# Designing a minibinder against Saccostrea multiple epidermal growth factor-like domains protein 11

Target sequence: MHEHGMMTICFIVIAVDFSHEYENLAFEKSTWQSTIYDPTVGSEKAVDGFKSDFSYSGKQCSISKDNKKTATWWVDLGRILSINNIVIYYRTDGNTWNASNYYTGRFLGFFIYVSNTTDRHVGHICFHDTYYTRSTIPPIVNISCPIHGRYVIYYNERLPDIHYPSEYSADAYIELCEVEVYGCSMPRRYGPDCSLPCPLNCKEYCHMQTGICFECKPGKKGAFCEQDCDGRTYGLGCRLLCGNCFNSKQCHHVNGSCFDGCDAGYKGPLCKTEKLFLAHYNY

Starting binder: MTREEARQLVIDEIAQVMRAYVRLNREVSEADDYDSPETKDARRTNLQYLRQISQLAKLLAKL

This is the structural model for those sequences.
């Protein structure tokens, strides 16, 4: 029963494997972290590709100092790129990964942001753990994050005035042995193999999976920004109203200029200024 | 993908962000010092969630 299906599945699986190749956009990219435990465990350890030893002695993890109420690490992808998913490899220190391992409690409550700047507050929250426990948090977390950005930011906190579940560690840490960011290495791409360009009239970027524009260039509308503004509107988001164009015609969809001049009694480049004295003389 | 599949995907994304917003909003309302810098930072995080929901709702409206 499965032999023809297995041959077909094998060909399909091989083709799908090639069509699902996202690149690790973070590999050997510039990094930063708020504190460093010592020089052998700096921020670059999370993007150097070494993920076979999750202990301190293995020197493959980015590790922060003790006694901090916040901990921040980021990677600069070099430009704004389309991200599909982020994989975090957390420090286990070589011990069994369970509720008794101190590092499970350190991982709880973490955030992943994607931002065009190093300021997490103006970016997108890709993931925030509000539901793991020491028993349920995995040491390797795969986070679906189909958005665009330049910086991927790991953040955790143990603020003194905030109630946290009792299993959370007392302090905030960076304990990142590898952070992989999978997506499209060319800007303005989408789809499962990054082969599809965003629609031409997207202002900047499109939704990674659907190609729908988040915003349109001035004068355009529609899911793929394929239509001109109408209804006597123009500009960004079609939010500006045309002036008093001749015969109440639609203005230029980008800049609002009237193709055939103004209606009687109006003047100016947008036909929004009245000609009060000329109306009295039938000029 | 079909229009229905795209709609459902965006709806699922909205639901995910909305669940995170509701949980954090409850935690902020239970904080001991509402006006501390740390509590203000958490309220800013909630505003980020609301902006994300708004953006996704605009996408959904196009479908």
């Amino acid at each position: 029963m499965h032999e023809h299906g297995m041959m077909t599945i094998c060909f399909i699986v091989i083709a799908v494997d090639f069509s699902h190749e996202y690149e690790n956009l973070a590999f050997e990219k510039s990094t930063w972290q708020s504190t460093i435990y010592d020089p052998t465990v700096g921020s670059e350890k999370a993007v150097d590709g070494f993920k076979s030893d999750f202990s301190y002695s293995g020197k493959q993890c980015s590790i922060s100092k003790d006694n901090k109420k916040t901990a921040t690490w980021w990677v600069d992808l070099g430009r704004i790129l389309s991200i599909n998913n982020i994989v975090i490899y957390y420090r286990t220190d070589g011990n069994t990964w369970n509720a008794s391992n101190y590092y499970t409690g350190r991982f709880l409550g973490f955030f992943i942001y994607v931002s065009n700047t190093t300021d997490r507050h103006v970016g997108h929250i890709c993931f925030h753990d509000t539901y793991y426990t020491r028993s349920t948090i995995p040491p390797i977390v795969n986070i679906s994050c189909p958005i665009h950005g330049r910086y991927v930011i790991y953040y955790n906190e143990r603020l003194p005035d905030i109630h946290y579940p009792s299993e959370y560690s007392a302090d905030a840490y960076i304990e990142l042995c590898e952070v992989e960011v999978y997506g499209c290495s060319m800007p303005r791409r989408y789809g499962p193999d990054c082969s599809l360009p965003c629609p031409l009239n997207c202002k900047e970027y499109c939704h990674m999976q659907t190609g729908i524009c988040f915003e349109c260039k001035p004068g355009k509308k529609g899911a793929f920004c394929e239509q001109d503004c109408d209804g006597r509107t123009y500009g960004l988001g079609c939010r500006l109203l045309c002036g008093n164009c001749f015969n109440s015609k639609q203005c230029h969809h980008v800049n609002g200029s009237c193709f055939d001049g103004c209606d009687a009694g109006y003047k100016g480049p947008l036909c929004k200024t009245e000609k009060l004295f000329l109306a009295h003389y039938n000029y | 993908m079909t229009r229905e599949e795209a709609r459902q995907l965006v709806i699922d994304e909205i639901a995910q962000v909305m669940r995170a917003y509701v949980r954090l909003n409850r935690e902020v309302s239970e904080a001991d010092d509402y006006d501390s810098p740390e509590t203000k930072d958490a309220r800013r995080t909630n505003l980020q969630y609301l902006r994300q929901i708004s953006q996704l709702a605009k996408l959904l409206a196009k479908l």

All structures and binding outcomes here come from computation, not measurement.

## Alanine 20 to glycine

What does removing a methyl group from helix 1 do?

Prediction: The variant binds more tightly and becomes the working design. Neither residue holds a contact with the target, so local contacts do not explain the gain. Elsewhere, binder Thr45 now rests against target Phe111, and binder Tyr49 hydrogen-bonds to target His128.

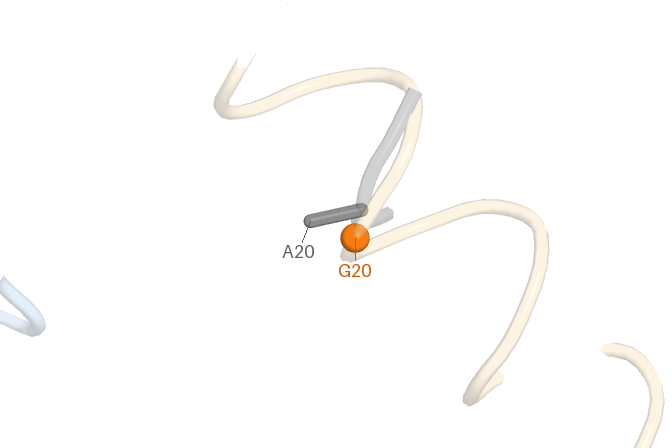
Alanine 20 to glycine, with the old side chain gray and the new orange; target residues, blue in close-ups, are too distant to appear. Dashes in these pictures mark polar contacts in a single prediction; some don't hold up in repeat predictions, and the text doesn't count them.

## Serine 36 to aspartate, glutamine 52 to asparagine

How does a loop charge fare alongside a shorter amide in helix 2?

Prediction: Binding is far weaker, and no reliable bound arrangement emerges. Ser36 hydrogen-bonds to the target's Asp161, which could repel an aspartate. Gln52 hydrogen-bonds to and lies against the target's His124 and Ile125, perhaps beyond asparagine's reach.

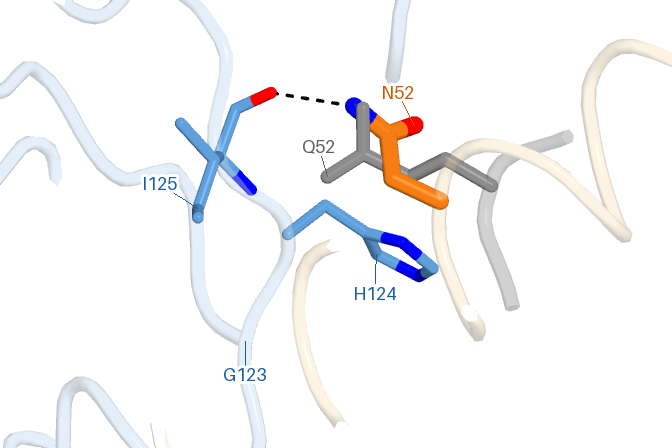
Glutamine 52 to asparagine, beside target His124 and Ile125.

## Glutamate 30 to methionine, aspartate 32 to glutamine

What follows from neutralizing these acidic side chains?

Prediction: This variant binds more weakly. Glu30, in helix 1, grazes the target's His163, as does Asp32 in the loop. Both replacements lose that touch, though Gln32 still brushes target Asp161. Such faint contacts explain little.

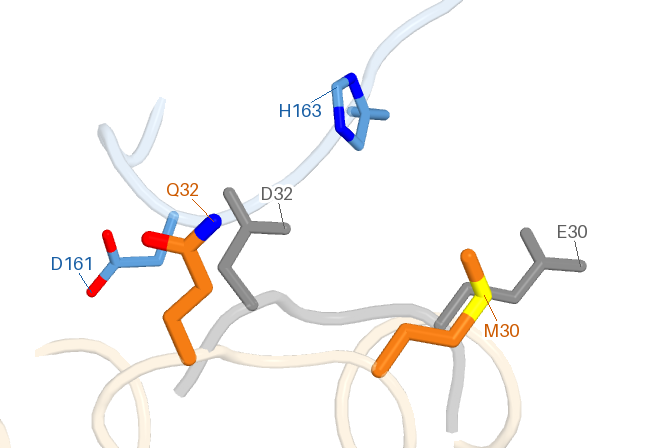
Glutamate 30 to methionine and aspartate 32 to glutamine, near target Asp161 and His163.

## Serine 36 to leucine, lysine 62 to tyrosine

How do bulkier groups suit the loop and the end of helix 2?

Prediction: Binding weakens. Leu36 cannot keep serine's hydrogen bond to target Asp161. Tyr62 lies against the target's Gly222 and Ala223 but gives up lysine's hydrogen bonds to the backbone of target Cys213 and Phe214. Either loss could matter.

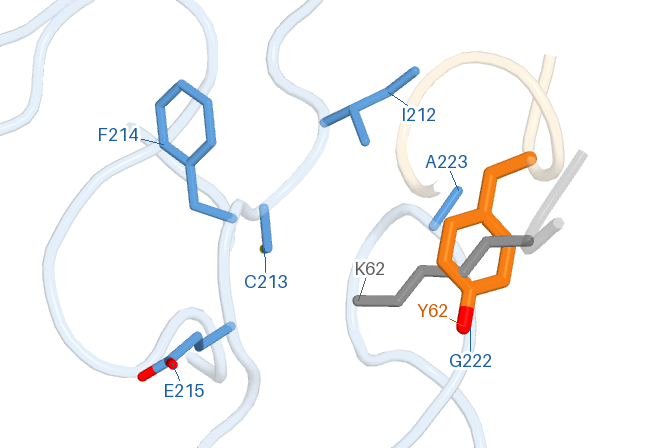
Lysine 62 to tyrosine, near target Cys213, Phe214, Gly222 and Ala223.

## Arginine 44 to tyrosine, glutamine 52 to histidine

What happens with rings at these helix 2 positions?

Prediction: Binding is much weaker, with no dependable placement of the binder. Arg44 normally leans on the target's His121, and Gln52 on its His124 and Ile125. Rigid rings may fit poorly where flexible chains sit.

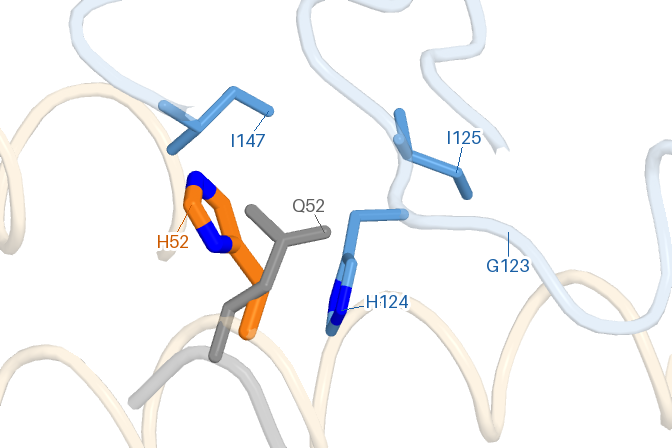
Glutamine 52 to histidine, beside target His124 and Ile125.

## Leucine 9 to isoleucine, glutamate 38 to serine

What comes of changing a side chain in each helix?

Prediction: The pair binds more tightly and is carried forward. Ile9 settles against target Thr210, which leucine only skims. Ser38 stays against the target's Leu159 and Pro160, adds a hydrogen bond to the Pro160 backbone, and removes a negative charge near target Asp161. Either replacement may contribute.

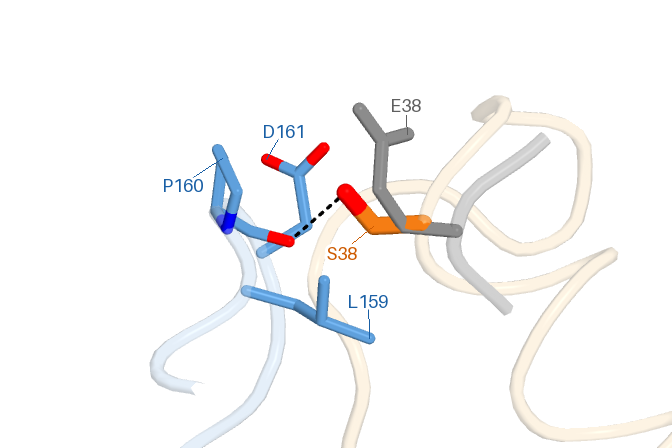
Glutamate 38 to serine, beside target Leu159, Pro160 and Asp161.

## Glutamate 27 to glutamine

How does an amide compare with an acid in helix 1?

Prediction: Binding tightens, and Gln27 joins the working design. Glutamate only grazes the target's Ile162 and His163. Glutamine rests on Ile162 and hydrogen-bonds to the His163 backbone, plausibly because it is uncharged and can donate a hydrogen bond.

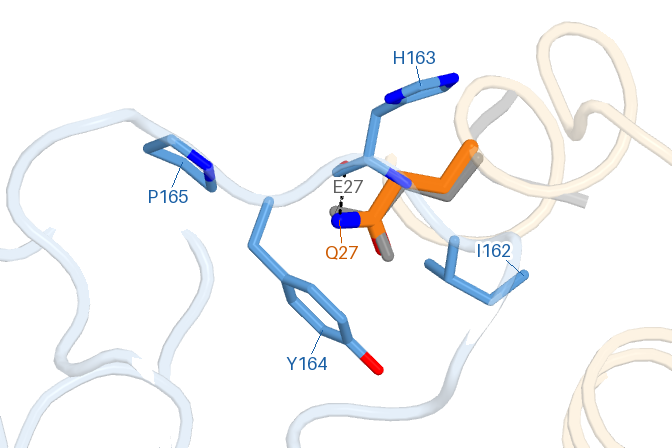
Glutamate 27 to glutamine, beside target Ile162 and His163.

## Glutamate 13 to aspartate, glutamine 27 to asparagine

What does shortening these helix 1 side chains do?

Prediction: The variant binds far more weakly. Asp13 keeps the hydrogen bond to target His207 but no longer lies against it. Asn27 loses the backbone bond to target His163 and scarcely reaches target Ile162. Length seems to matter at one or both positions.

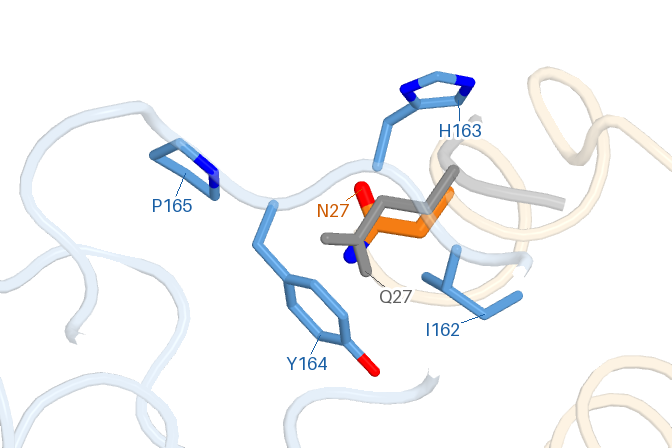
Glutamine 27 to asparagine, beside target Ile162 and His163.

## Arginine 44 to isoleucine, leucine 59 to proline

How does helix 2 respond to these nonpolar residues?

Prediction: Binding is weaker, and the binder sits differently. Arg44's hydrogen bond to target His121 disappears, as does Leu59's contact with target Phe214. Neither replacement finds a lasting partner, and proline may distort the helix.

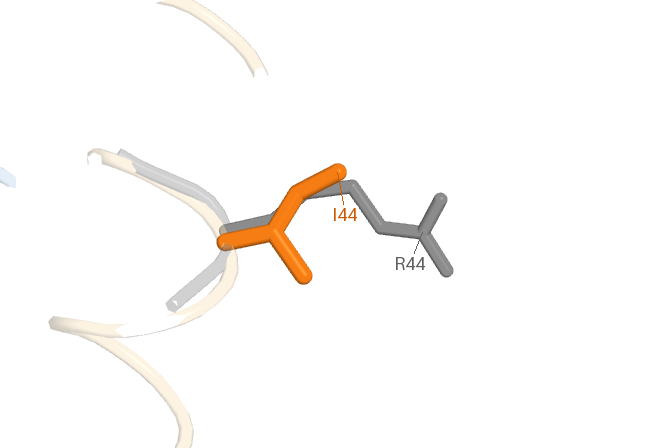
Arginine 44 to isoleucine, with the old binder overlaid on the new pose and no target residue near enough to draw.

## Alanine 6 to arginine, glutamine 48 to isoleucine

What if helix 1 gains a charge while helix 2 loses an amide?

Prediction: Binding is essentially unchanged, so the working design stands. Arg6 adds a hydrogen bond to the target's Thr210 backbone and reaches its Phe224. Ile48 still contacts target His121 and Ile125 but forfeits backbone hydrogen bonds to target Arg120 and Gly123. The effects may cancel.

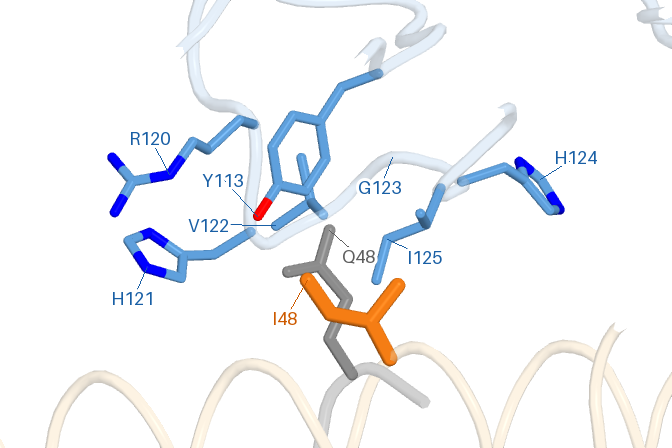
Glutamine 48 to isoleucine, among target Arg120, His121, Gly123 and Ile125.

## Threonine 45 to isoleucine

What does a larger, nonpolar group do midway along helix 2?

Prediction: Binding weakens sharply. Thr45 lightly touches the target's Phe111, Tyr113, Arg120 and Ile125. Isoleucine presses on Phe111, while binder Gln27 and Ser38 lose their hydrogen bonds to the target backbone. The extra bulk may nudge the binder out of place.

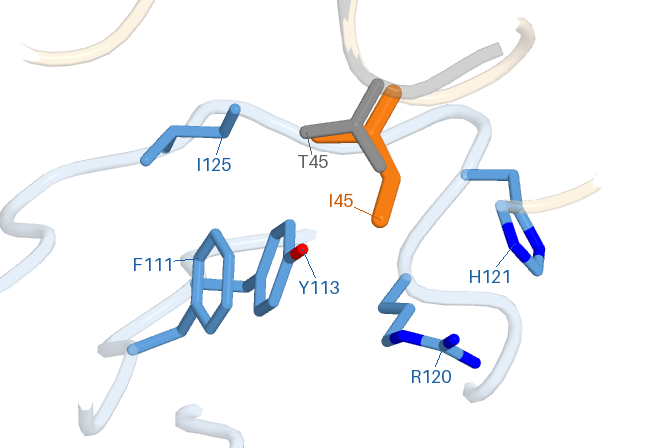
Threonine 45 to isoleucine, facing target Phe111, Tyr113, Arg120 and Ile125.

## Threonine 45 to valine, glutamine 48 to asparagine

How do subtler replacements fare in this stretch?

Prediction: The pair binds more weakly. Val45 makes light contacts much like threonine's, but lacks its hydroxyl. The shorter Asn48 still hydrogen-bonds to the target backbone, now at His121 and Gly123, but loses Arg120 and Tyr113 as partners. Neither replacement can be singled out.

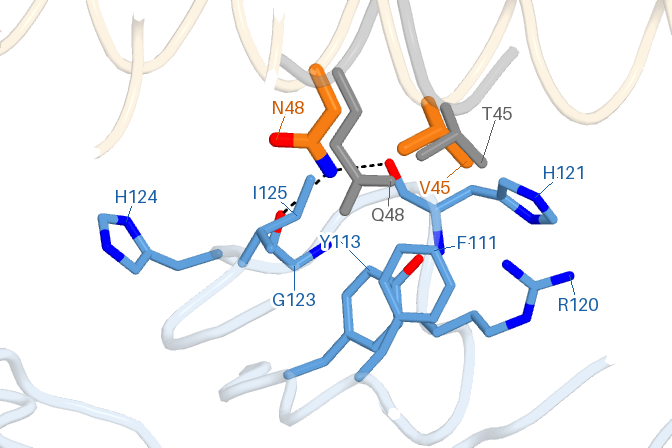
Threonine 45 to valine and glutamine 48 to asparagine, near target Tyr113, Arg120, His121 and Gly123.

## Serine 38 to isoleucine

What does a hydrophobic side chain do early in helix 2?

Prediction: Much weaker binding results. Isoleucine keeps contact with the target's Leu159 and Pro160 but cannot supply serine's hydrogen bond to the Pro160 backbone. A small polar group appears to suit this spot.

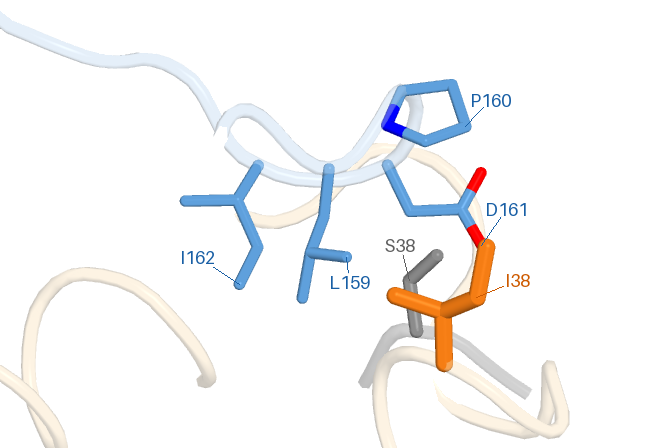
Serine 38 to isoleucine, beside target Leu159 and Pro160.

## Alanine 6 to arginine, leucine 24 to threonine

How do these polar replacements in helix 1 combine?

Prediction: The variant binds more tightly and becomes the working design. Alanine only rests on target Thr210, whereas Arg6 also hydrogen-bonds to its backbone and contacts target Phe224. Thr24 brushes target His128, where leucine has no lasting contact. Arginine looks the likelier contributor, but is never tested alone.

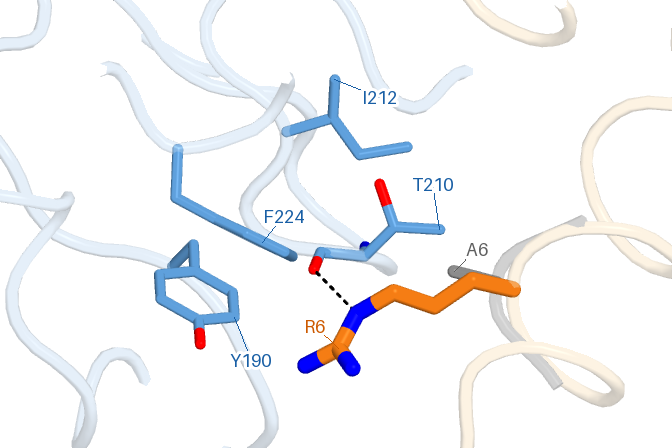
Alanine 6 to arginine, beside target Thr210 and Phe224.

## Threonine 45 to isoleucine, glutamine 48 to isoleucine

What do neighboring isoleucines do in helix 2?

Prediction: Binding is weaker. Ile45 again presses on target Phe111. Ile48 stays against the target's His121 and Ile125, but glutamine's hydrogen bonds to target Arg120, His121 and Gly123 vanish. Its earlier result alone makes Ile45 a likely contributor.

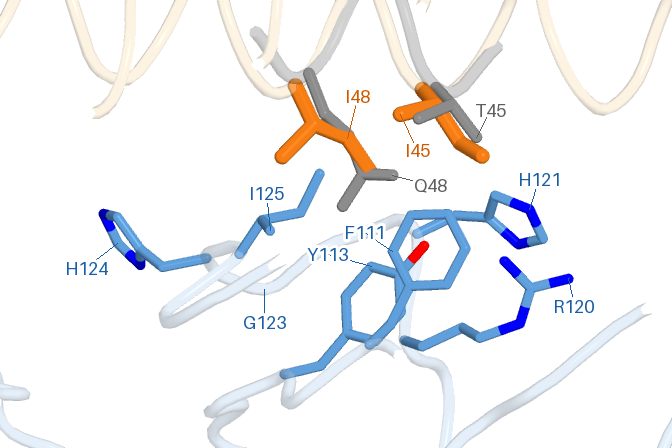
Threonine 45 and glutamine 48 to isoleucine, near target Phe111, Arg120, His121 and Ile125.

## Aspartate 41 to glutamate, threonine 45 to isoleucine

What if a longer acid accompanies isoleucine in helix 2?

Prediction: The variant binds more weakly and is set aside. Glu41 preserves the salt bridge to target Arg120 and the hydrogen bond to target His121, and adds contact with target Leu159. Ile45, against target Phe111 once more, is the likelier cause.

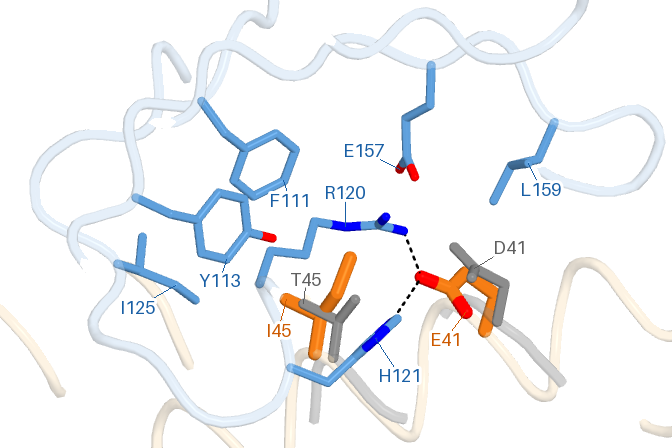
Aspartate 41 to glutamate and threonine 45 to isoleucine, near target Phe111, Arg120, His121 and Leu159.

## The best design and what the target favors

The best design carries Arg6, Ile9, Gly20, Thr24, Gln27 and Ser38, and is predicted to bind far more tightly than the starting binder.

Final sequence: MTREERRQIVIDEIAQVMRGYVRTNRQVSEADDYDSPSTKDARRTNLQYLRQISQLAKLLAKL

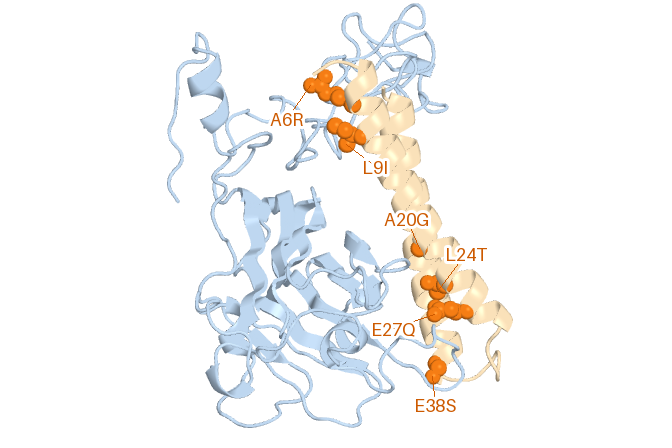
The final complex, with the target pale blue, the binder pale orange and changed side chains as orange spheres.

Along the target's Arg120 to Ile125 stretch, the predictions favor keeping the polar face of helix 2: an acid at binder position 41, arginine at 44, and glutamines at 48 and 52, which reach the target backbone. Beside the target's Leu159 to His163 loop, they favor neutral hydrogen-bonding groups, with serine at 36 and 38 and glutamine at 27. At the other end, binder Arg6 and Ile9 cover target Thr210, Glu13 meets target His207, and Leu59 rests on target Phe214. Glycine is favored at binder position 20, for unclear reasons.

The predictions most clearly disfavor isoleucine at binder positions 38 and 45. Paired replacements also argue, less directly, against shortening the binder's long polar side chains, adding negative charge near target Asp161, and placing proline in helix 2.